Client: Which surface does my 66-residue minibinder cover? The target is a PEP-utilising enzyme mobile domain-containing protein from Mycobacteriales.

Target: MTETWTPAGTGAFVSGTEPVEGTVVEIKTTEDVLPLFDDCPSDLIVLLHTSGGTILSPLFSDIKGVISTVGGKGSHVAILSREFGIPCVMGAELSDEALNGRHVRIETDGSVRVAG

Starting binder: SRARMVADFFDMVVQESGDRARVMNQIAQILLRRRRMLRMLERFARRNPDNRFLRELLREVRRQAQ

Structure prediction before any mutation:
Amino acid sequence: MTETWTPAGTGAFVSGTEPVEGTVVEIKTTEDVLPLFDDCPSDLIVLLHTSGGTILSPLFSDIKGVISTVGGKGSHVAILSREFGIPCVMGAELSDEALNGRHVRIETDGSVRVAG
Amino acid sequence: SRARMVADFFDMVVQESGDRARVMNQIAQILLRRRRMLRMLERFARRNPDNRFLRELLREVRRQAQ
């Protein structure tokens, strides 16, 4: 169970009160959301490269955490995350490590770690 | 509204796609498995009869339900 956690990035922790762990699904286009209607991880963490929350609107209640590489506390996705009580990191500067499909942890200080 | 938000999302996915027919088919299949969402969109479509995307989508849903 306990595996070495590798730093994967950091950003602004703008929503939530506790750390969260989960499986990353990277959403680059709106079409990337469609498979999640059929096969959504129970511990879904969404990785975005936009600050708008529209792309996640149909699935927001199923999301355990959000990481976006842009935006800040006033971004639409951050506002929605706070409304749903979902841990959210905005403006994340991520390492070169590919995170899609990986198990990660979002800390309340805005750090993101990946399980090795 | 939630119905408009979902309809706009599906419209956006279809518009972004390089294969409109495949994505429309996929969304219709999703709606057949998510009956509460389908009923919501059907009610919204009745209130918005000029929405071409919804007419096209619901036509595809009906075709697949046969």
């Amino acid at each position: 169970m306990t595996e070495t956690w590798t730093p994967a990035g950091t950003g602004a922790f703008v929503s939530g009160t506790e750390p969260v762990e989960g499986t990353v699904v990277e959403i680059k286009t709106t079409e990337d959301v469609l498979p999640l209607f059929d096969d959504c991880p129970s511990d879904l963490i969404v990785l975005l490269h936009t600050s708008g929350g529209t792309i996640l609107s149909p699935l927001f209640s199923d999301i355990k955490g959000v990481i976006s590489t842009v935006g800040g506390k006033g971004s639409h996705v951050a506002i929605l995350s706070r409304e749903f009580g979902i841990p959210c990191v905005m403006g994340a500067e991520l390492s070169d490590e590919a995170l899609n499909g990986r198990h990660v942890r979002i800390e309340t200080d805005g750090s993101v770690r990946v399980a090795g | 509204s939630r119905a408009r938000m979902v309809a706009d999302f599906f419209d956006m996915v279809v518009q972004e796609s390089g294969d409109r027919a495949r994505v429309m088919n996929q969304i219709a299949q999703i709606l057949l498995r998510r009956r509460r969402m389908l009923r919501m969109l059907e009610r919204f479509a009745r209130r918005n009869p000029d929405n071409r995307f919804l007419r096209e989508l619901l036509r595809e849903v009906r075709r697949q339900a046969q």

Consultant: It covers a mostly helical patch, where the target's nonpolar V33, L34, F37, I55 and P58 lie alongside polar T30, T54 and S57 and acidic E31 and D38. Every structure and binding outcome here is computed rather than measured.

Client: For the first round, would F9H bind better or worse than the starting design?

Consultant: Worse, by prediction. In the binder's first helix, F9 rests against the target's V33, I55 and P58. Histidine keeps those neighbours and hydrogen-bonds to the target's T30 backbone, but binder R34 leaves target F37. The new bond may not repay putting a polar ring among nonpolar groups.

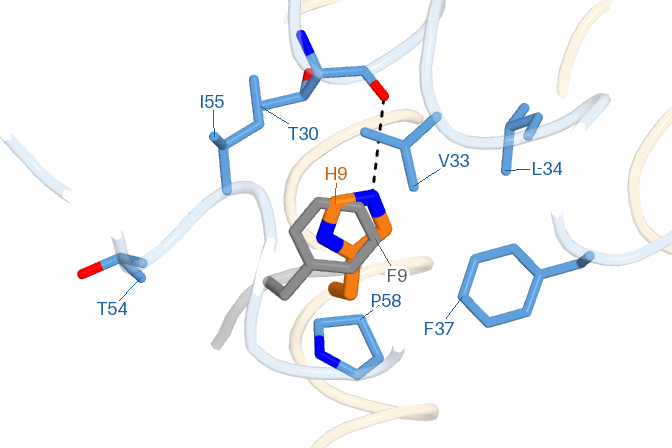
F9H near target T30, V33, I55 and P58, with the old side chain gray, the new one orange and target residues blue. These views use one predicted model apiece and draw its polar contacts as dashes; a bond that most other predictions lack is treated as absent in the text.

Client: How does binding shift, if at all, with V13E?

Consultant: It is predicted to shift far downward. V13, in the first helix, nestles against the target's T30, E31 and L34, whereas the variant finds no reliable placement. Glutamate would be partly buried beside another acid, a likely cause.

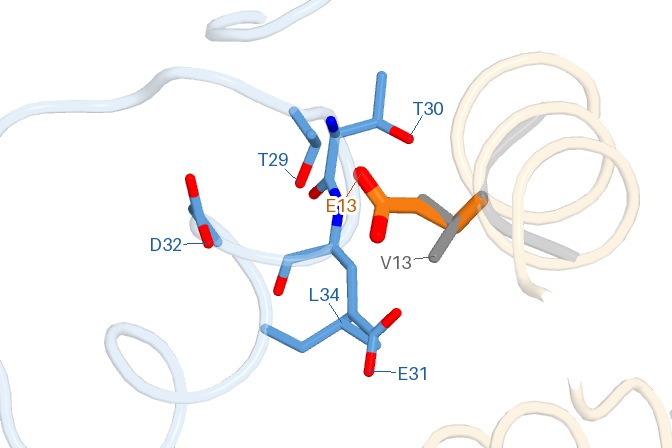
V13E laid onto the earlier pose, near target T30, E31 and L34.

Client: Should S17G/R33E be considered a gain-of-binding variant?

Consultant: No, it loses predicted binding. The binder's loop residue S17 only grazes target E31, while its R33, in the second helix, forms a salt bridge with target D38. Neither replacement holds a lasting contact, and the binder shifts, with M5 leaving target S57. Charge reversal is a plausible culprit, but the glycine could contribute.

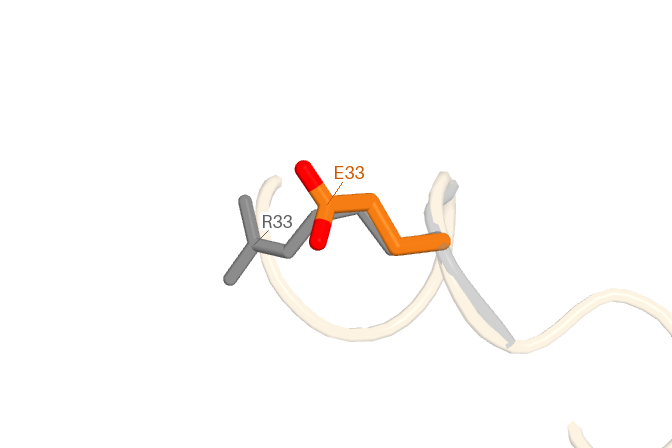
R33E with the old binder laid onto the new pose, and no target residue close enough to draw.

Client: Would you expect R22E to loosen the hold?

Consultant: Yes, it loosens in the model. R22, in the second helix, pairs with the target's E31, and glutamate makes no consistent contact. Replacing an attraction with like charges probably explains the loss.

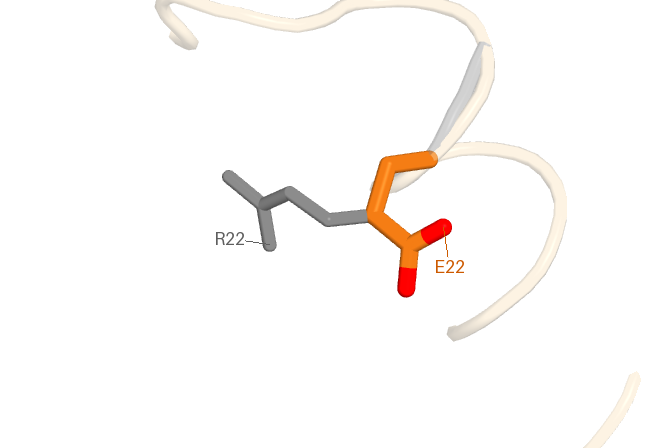
R22E with the old binder laid onto the new pose, and no target residue near enough to show.

Client: Does V23N/I30V make the association less stable?

Consultant: Yes, it is predicted to be far less stable. In the second helix, V23 skims the target's E31 and L34, and I30 leans on its L34 and F37. The variant has no dependable pose. Valine may cover too little, or asparagine may unsettle the helix; their effects can't be separated.

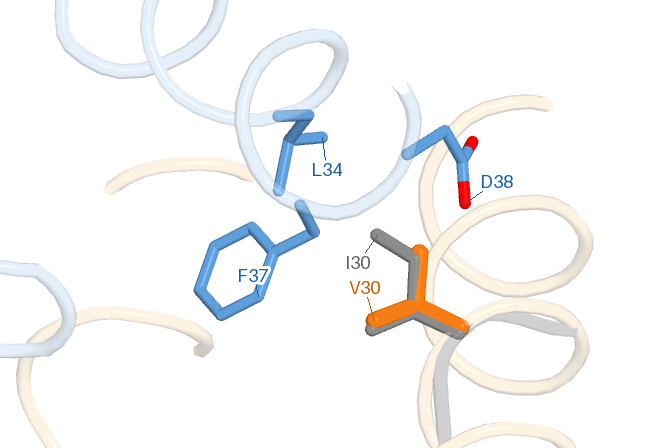
I30V laid onto the earlier pose, beside target L34, F37 and D38.

Client: Does Q26Y/M37L weaken the interaction?

Consultant: No, the modelled interaction tightens, making this the running best. Binder position 26, in the second helix, still meets target L34, and position 37, in the third, still meets target F37. Binder M5 gains target P58, while binder R34 loses target F37. An aromatic ring and a branched leucine may fit these nonpolar partners better, though neither earns the credit alone.

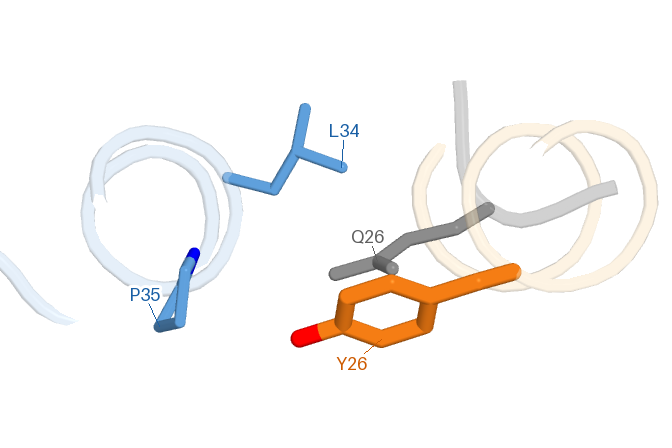
Q26Y beside target L34 and P35.

Client: With those edits carried forward, would F9R/R33I bind better or worse than the running best?

Consultant: Far worse, by prediction, with no trustworthy pose. Binder F9 sits among the target's V33, F37, I55 and P58, a poor setting for arginine's charge. Isoleucine also cannot replace binder R33's salt bridge to target D38. Either could be responsible.

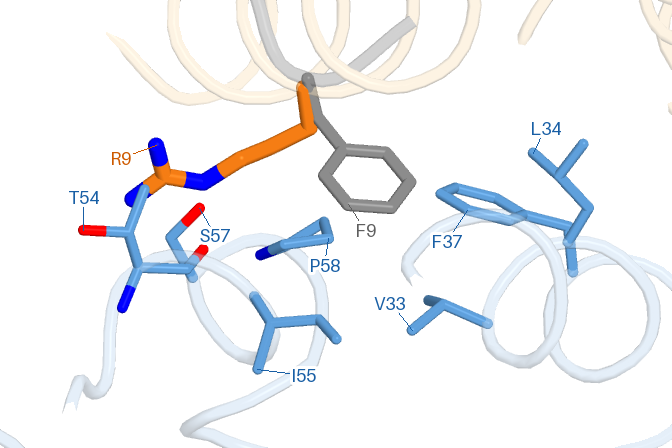
F9R laid onto the earlier pose, among target V33, F37, I55 and P58.

Client: How does binding shift with R33V alone?

Consultant: Sharply downward in the model. The salt bridge to target D38 dwindles to a glancing touch. Binder R34 settles against D38, but M5 loses target P58. This lone edit suggests that position 33 needs arginine's reach and charge.

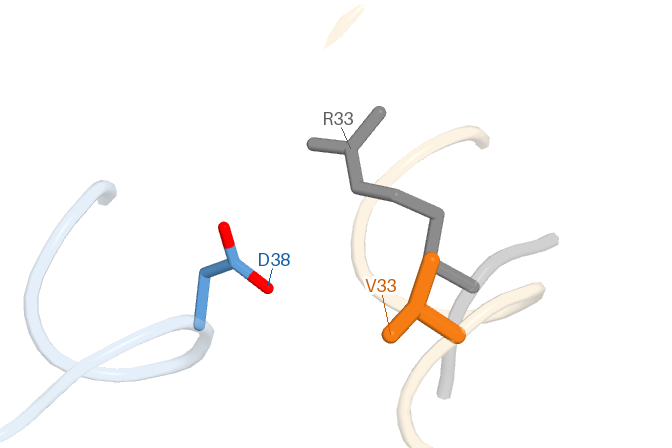
R33V beside target D38.

Client: Does R2Y count as a gain of binding?

Consultant: No, predicted binding falls. R2, near the start of the first helix, hardly reaches target P58. Tyrosine lies against that proline and hydrogen-bonds to its backbone, while binder M5 loses its own contact there. The trade may be unfavorable, but the contacts don't clearly explain the result.

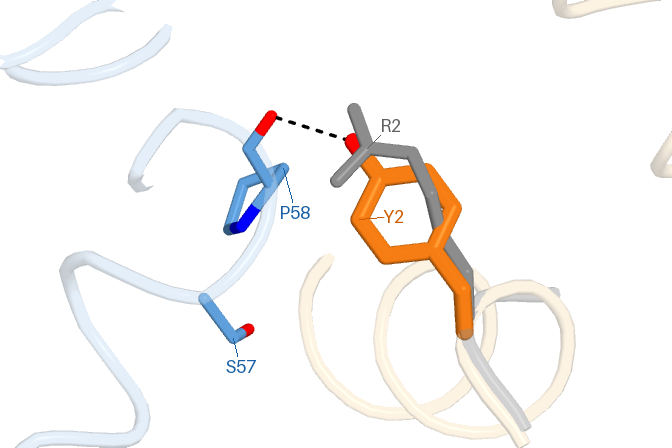
R2Y near target S57 and P58, with the old binder laid onto the new pose.

Client: Would you expect F9A to loosen the hold?

Consultant: No, the predicted hold tightens greatly, and this becomes the running best. Of the phenylalanine's target partners, V33, F37, I55 and P58, alanine keeps only P58. Yet binder R2 now hydrogen-bonds to the P58 backbone, V6 reaches P58 and M12 reaches I55, although binder R34 loses a bond to the target's F37 backbone. I infer that the bulky ring keeps the first helix from seating well.

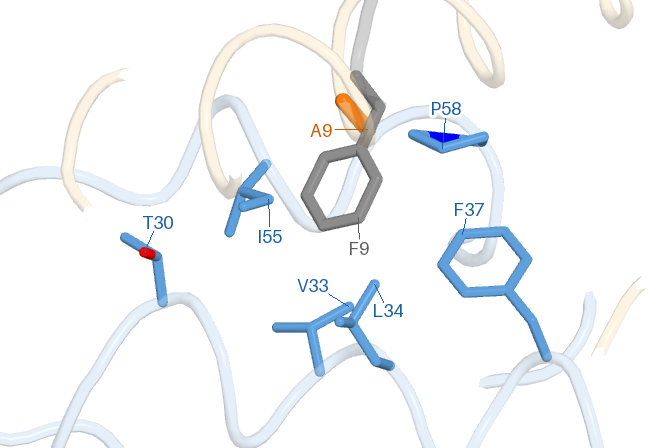
F9A near target V33, F37, I55 and P58.

Client: On that design, does R22H/R33H make the association less stable?

Consultant: Yes, far less stable as modelled. Both salt bridges disappear: binder H22 manages a hydrogen bond to target E31, and H33 only brushes target D38. Binder R2 and M5 also lose their respective contacts with target P58 and S57. Histidine, shorter and mostly uncharged, seems a poor substitute for arginine.

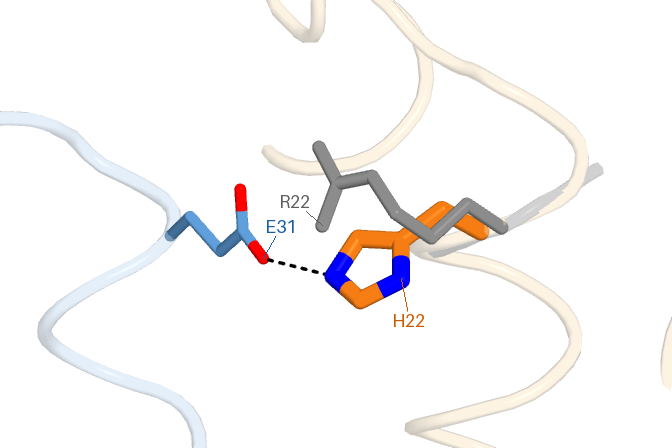
R22H beside target E31.

Client: Does R22Y/R34V weaken the interaction?

Consultant: Yes, it is predicted to weaken. Tyrosine gives up the bridge to target E31 and finds no stable partner. Binder R34, in the loop after the second helix, engages target D38 through both charge and a backbone hydrogen bond, while valine scarcely meets F37 or D38. Both acids lose a partner, so the blame can't be divided.

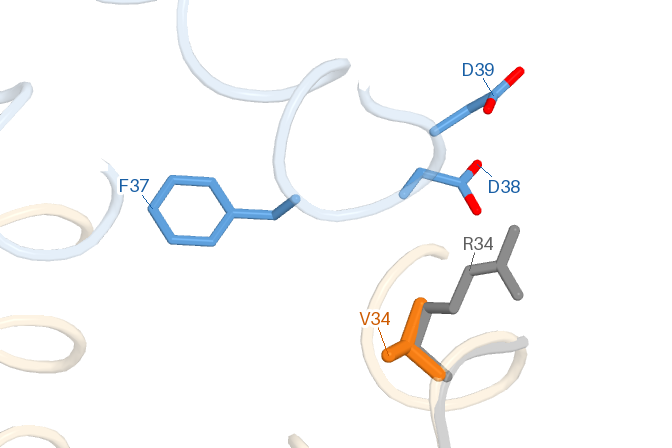
R34V near target F37, D38 and D39.

Client: Would A9V/V13A bind better or worse than the running best?

Consultant: Better, by prediction, so it takes over as the running best. Binder V9 adds target I55 to the P58 contact. A13 keeps the target's T30 and L34 but releases E31 and I55. Binder E16 gains a hydrogen bond to the T30 backbone, and Y26 reaches target P35. Moving bulk along the first helix may improve its fit, though only the pair can be credited.

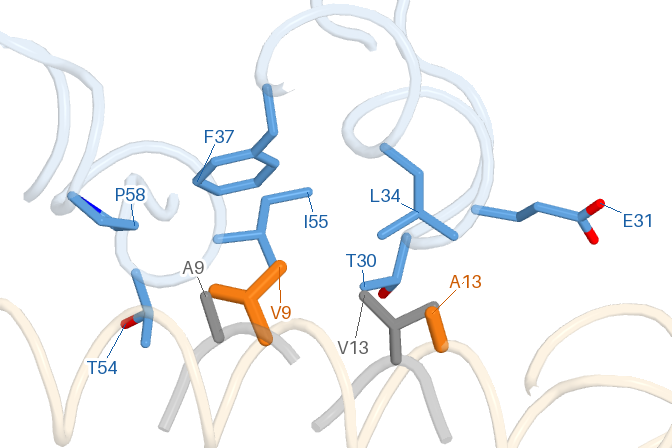
A9V/V13A near target T30, L34, I55 and P58.

Client: From there, how does binding shift with V9K?

Consultant: The prediction drops steeply, and no convincing pose emerges. Valine suits the target's nonpolar I55 and P58, whereas lysine probably brings too much length and an unpaired charge.

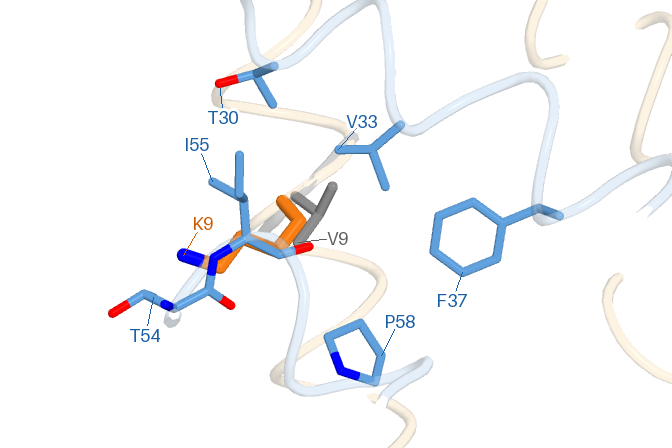
V9K laid onto the earlier pose, near target F37, I55 and P58.

Client: Should R34Q be considered a gain-of-binding variant?

Consultant: No, predicted binding is about the same, and the running best stands. Glutamine still lies against target D38 and bonds to its backbone, with a side-chain hydrogen bond replacing the salt bridge. Binder Y26 loses target P35. Hydrogen bonding appears sufficient at binder position 34, even without charge.

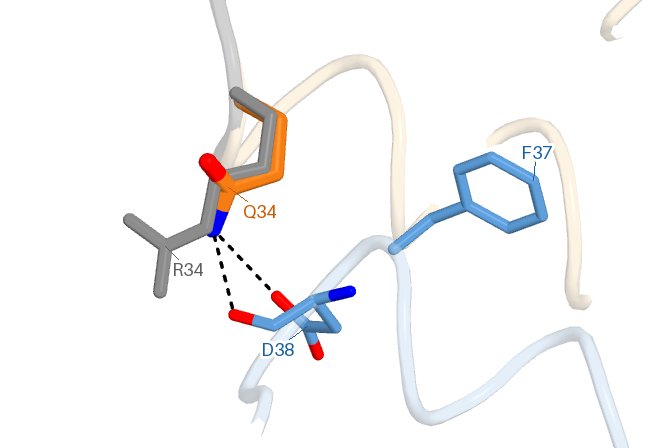
R34Q beside target F37 and D38.

Client: Would you expect V9N/V23K to loosen the hold?

Consultant: Yes, it loosens in the model, and the binder adopts a different pose. N9 leaves the target's I55 and P58 for T54, S57 and L80, with a backbone hydrogen bond to T54. Position 23, previously just skimming target E31 and L34, now hydrogen-bonds to target T30. These polar replacements may favor a poorer arrangement, but their shares are unclear.

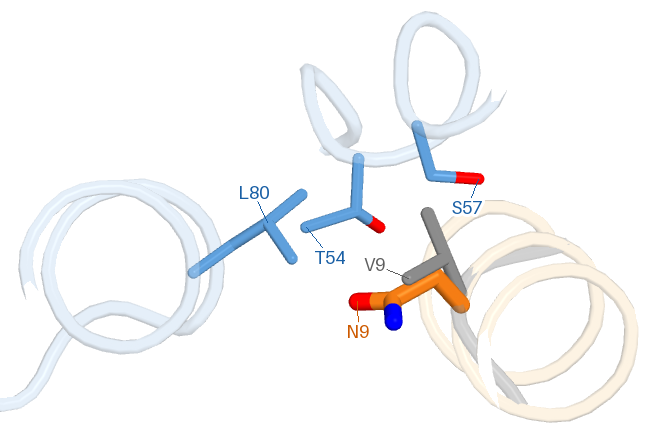
V9N near target T54, S57 and L80, with the old binder laid onto the new pose.

Client: Which design comes out best overall?

Consultant: The one carrying F9V/V13A/Q26Y/M37L relative to the start. Its predicted binding is far better than the starting design's, and its interface is modelled with confidence.

Final binder: SRARMVADVFDMAVQESGDRARVMNYIAQILLRRRRLLRMLERFARRNPDNRFLRELLREVRRQAQ

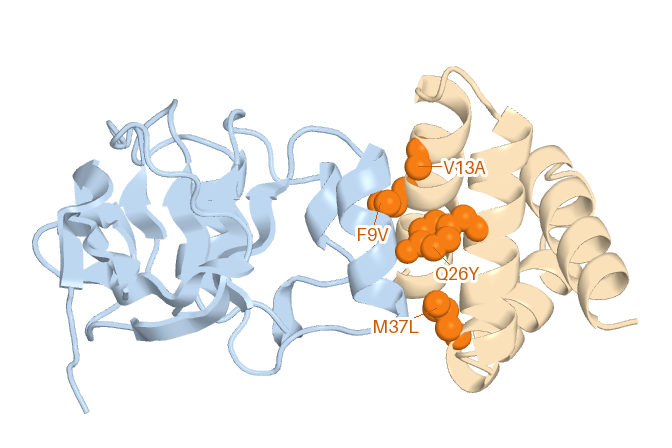
The final complex, with the target pale blue, the binder pale orange and side chains that differ from the start as orange spheres.

Client: What does this target want from a binder?

Consultant: The predictions favor a nonpolar centre with charged partners at its edges. Binder F10, Y26, I27, I30 and L37 cover the target's L34 and F37, while M5, V6 and V9 gather around its P58. Position 9 does best small and nonpolar, as alanine or as valine paired with alanine at 13.

At the edges, they favor arginine at binder positions 22 and 33, facing the target's E31 and D38. Binder E16 hydrogen-bonds to target T30, R2 bonds to the target's P58 backbone, and position 34 accepts arginine or glutamine.

They argue against bulky, polar or charged side chains at binder position 9, an acid at 13, tyrosine at 2, and giving up the arginine at 22 or 33. Variants with a polar residue at 23 also fare worse, though always alongside another edit.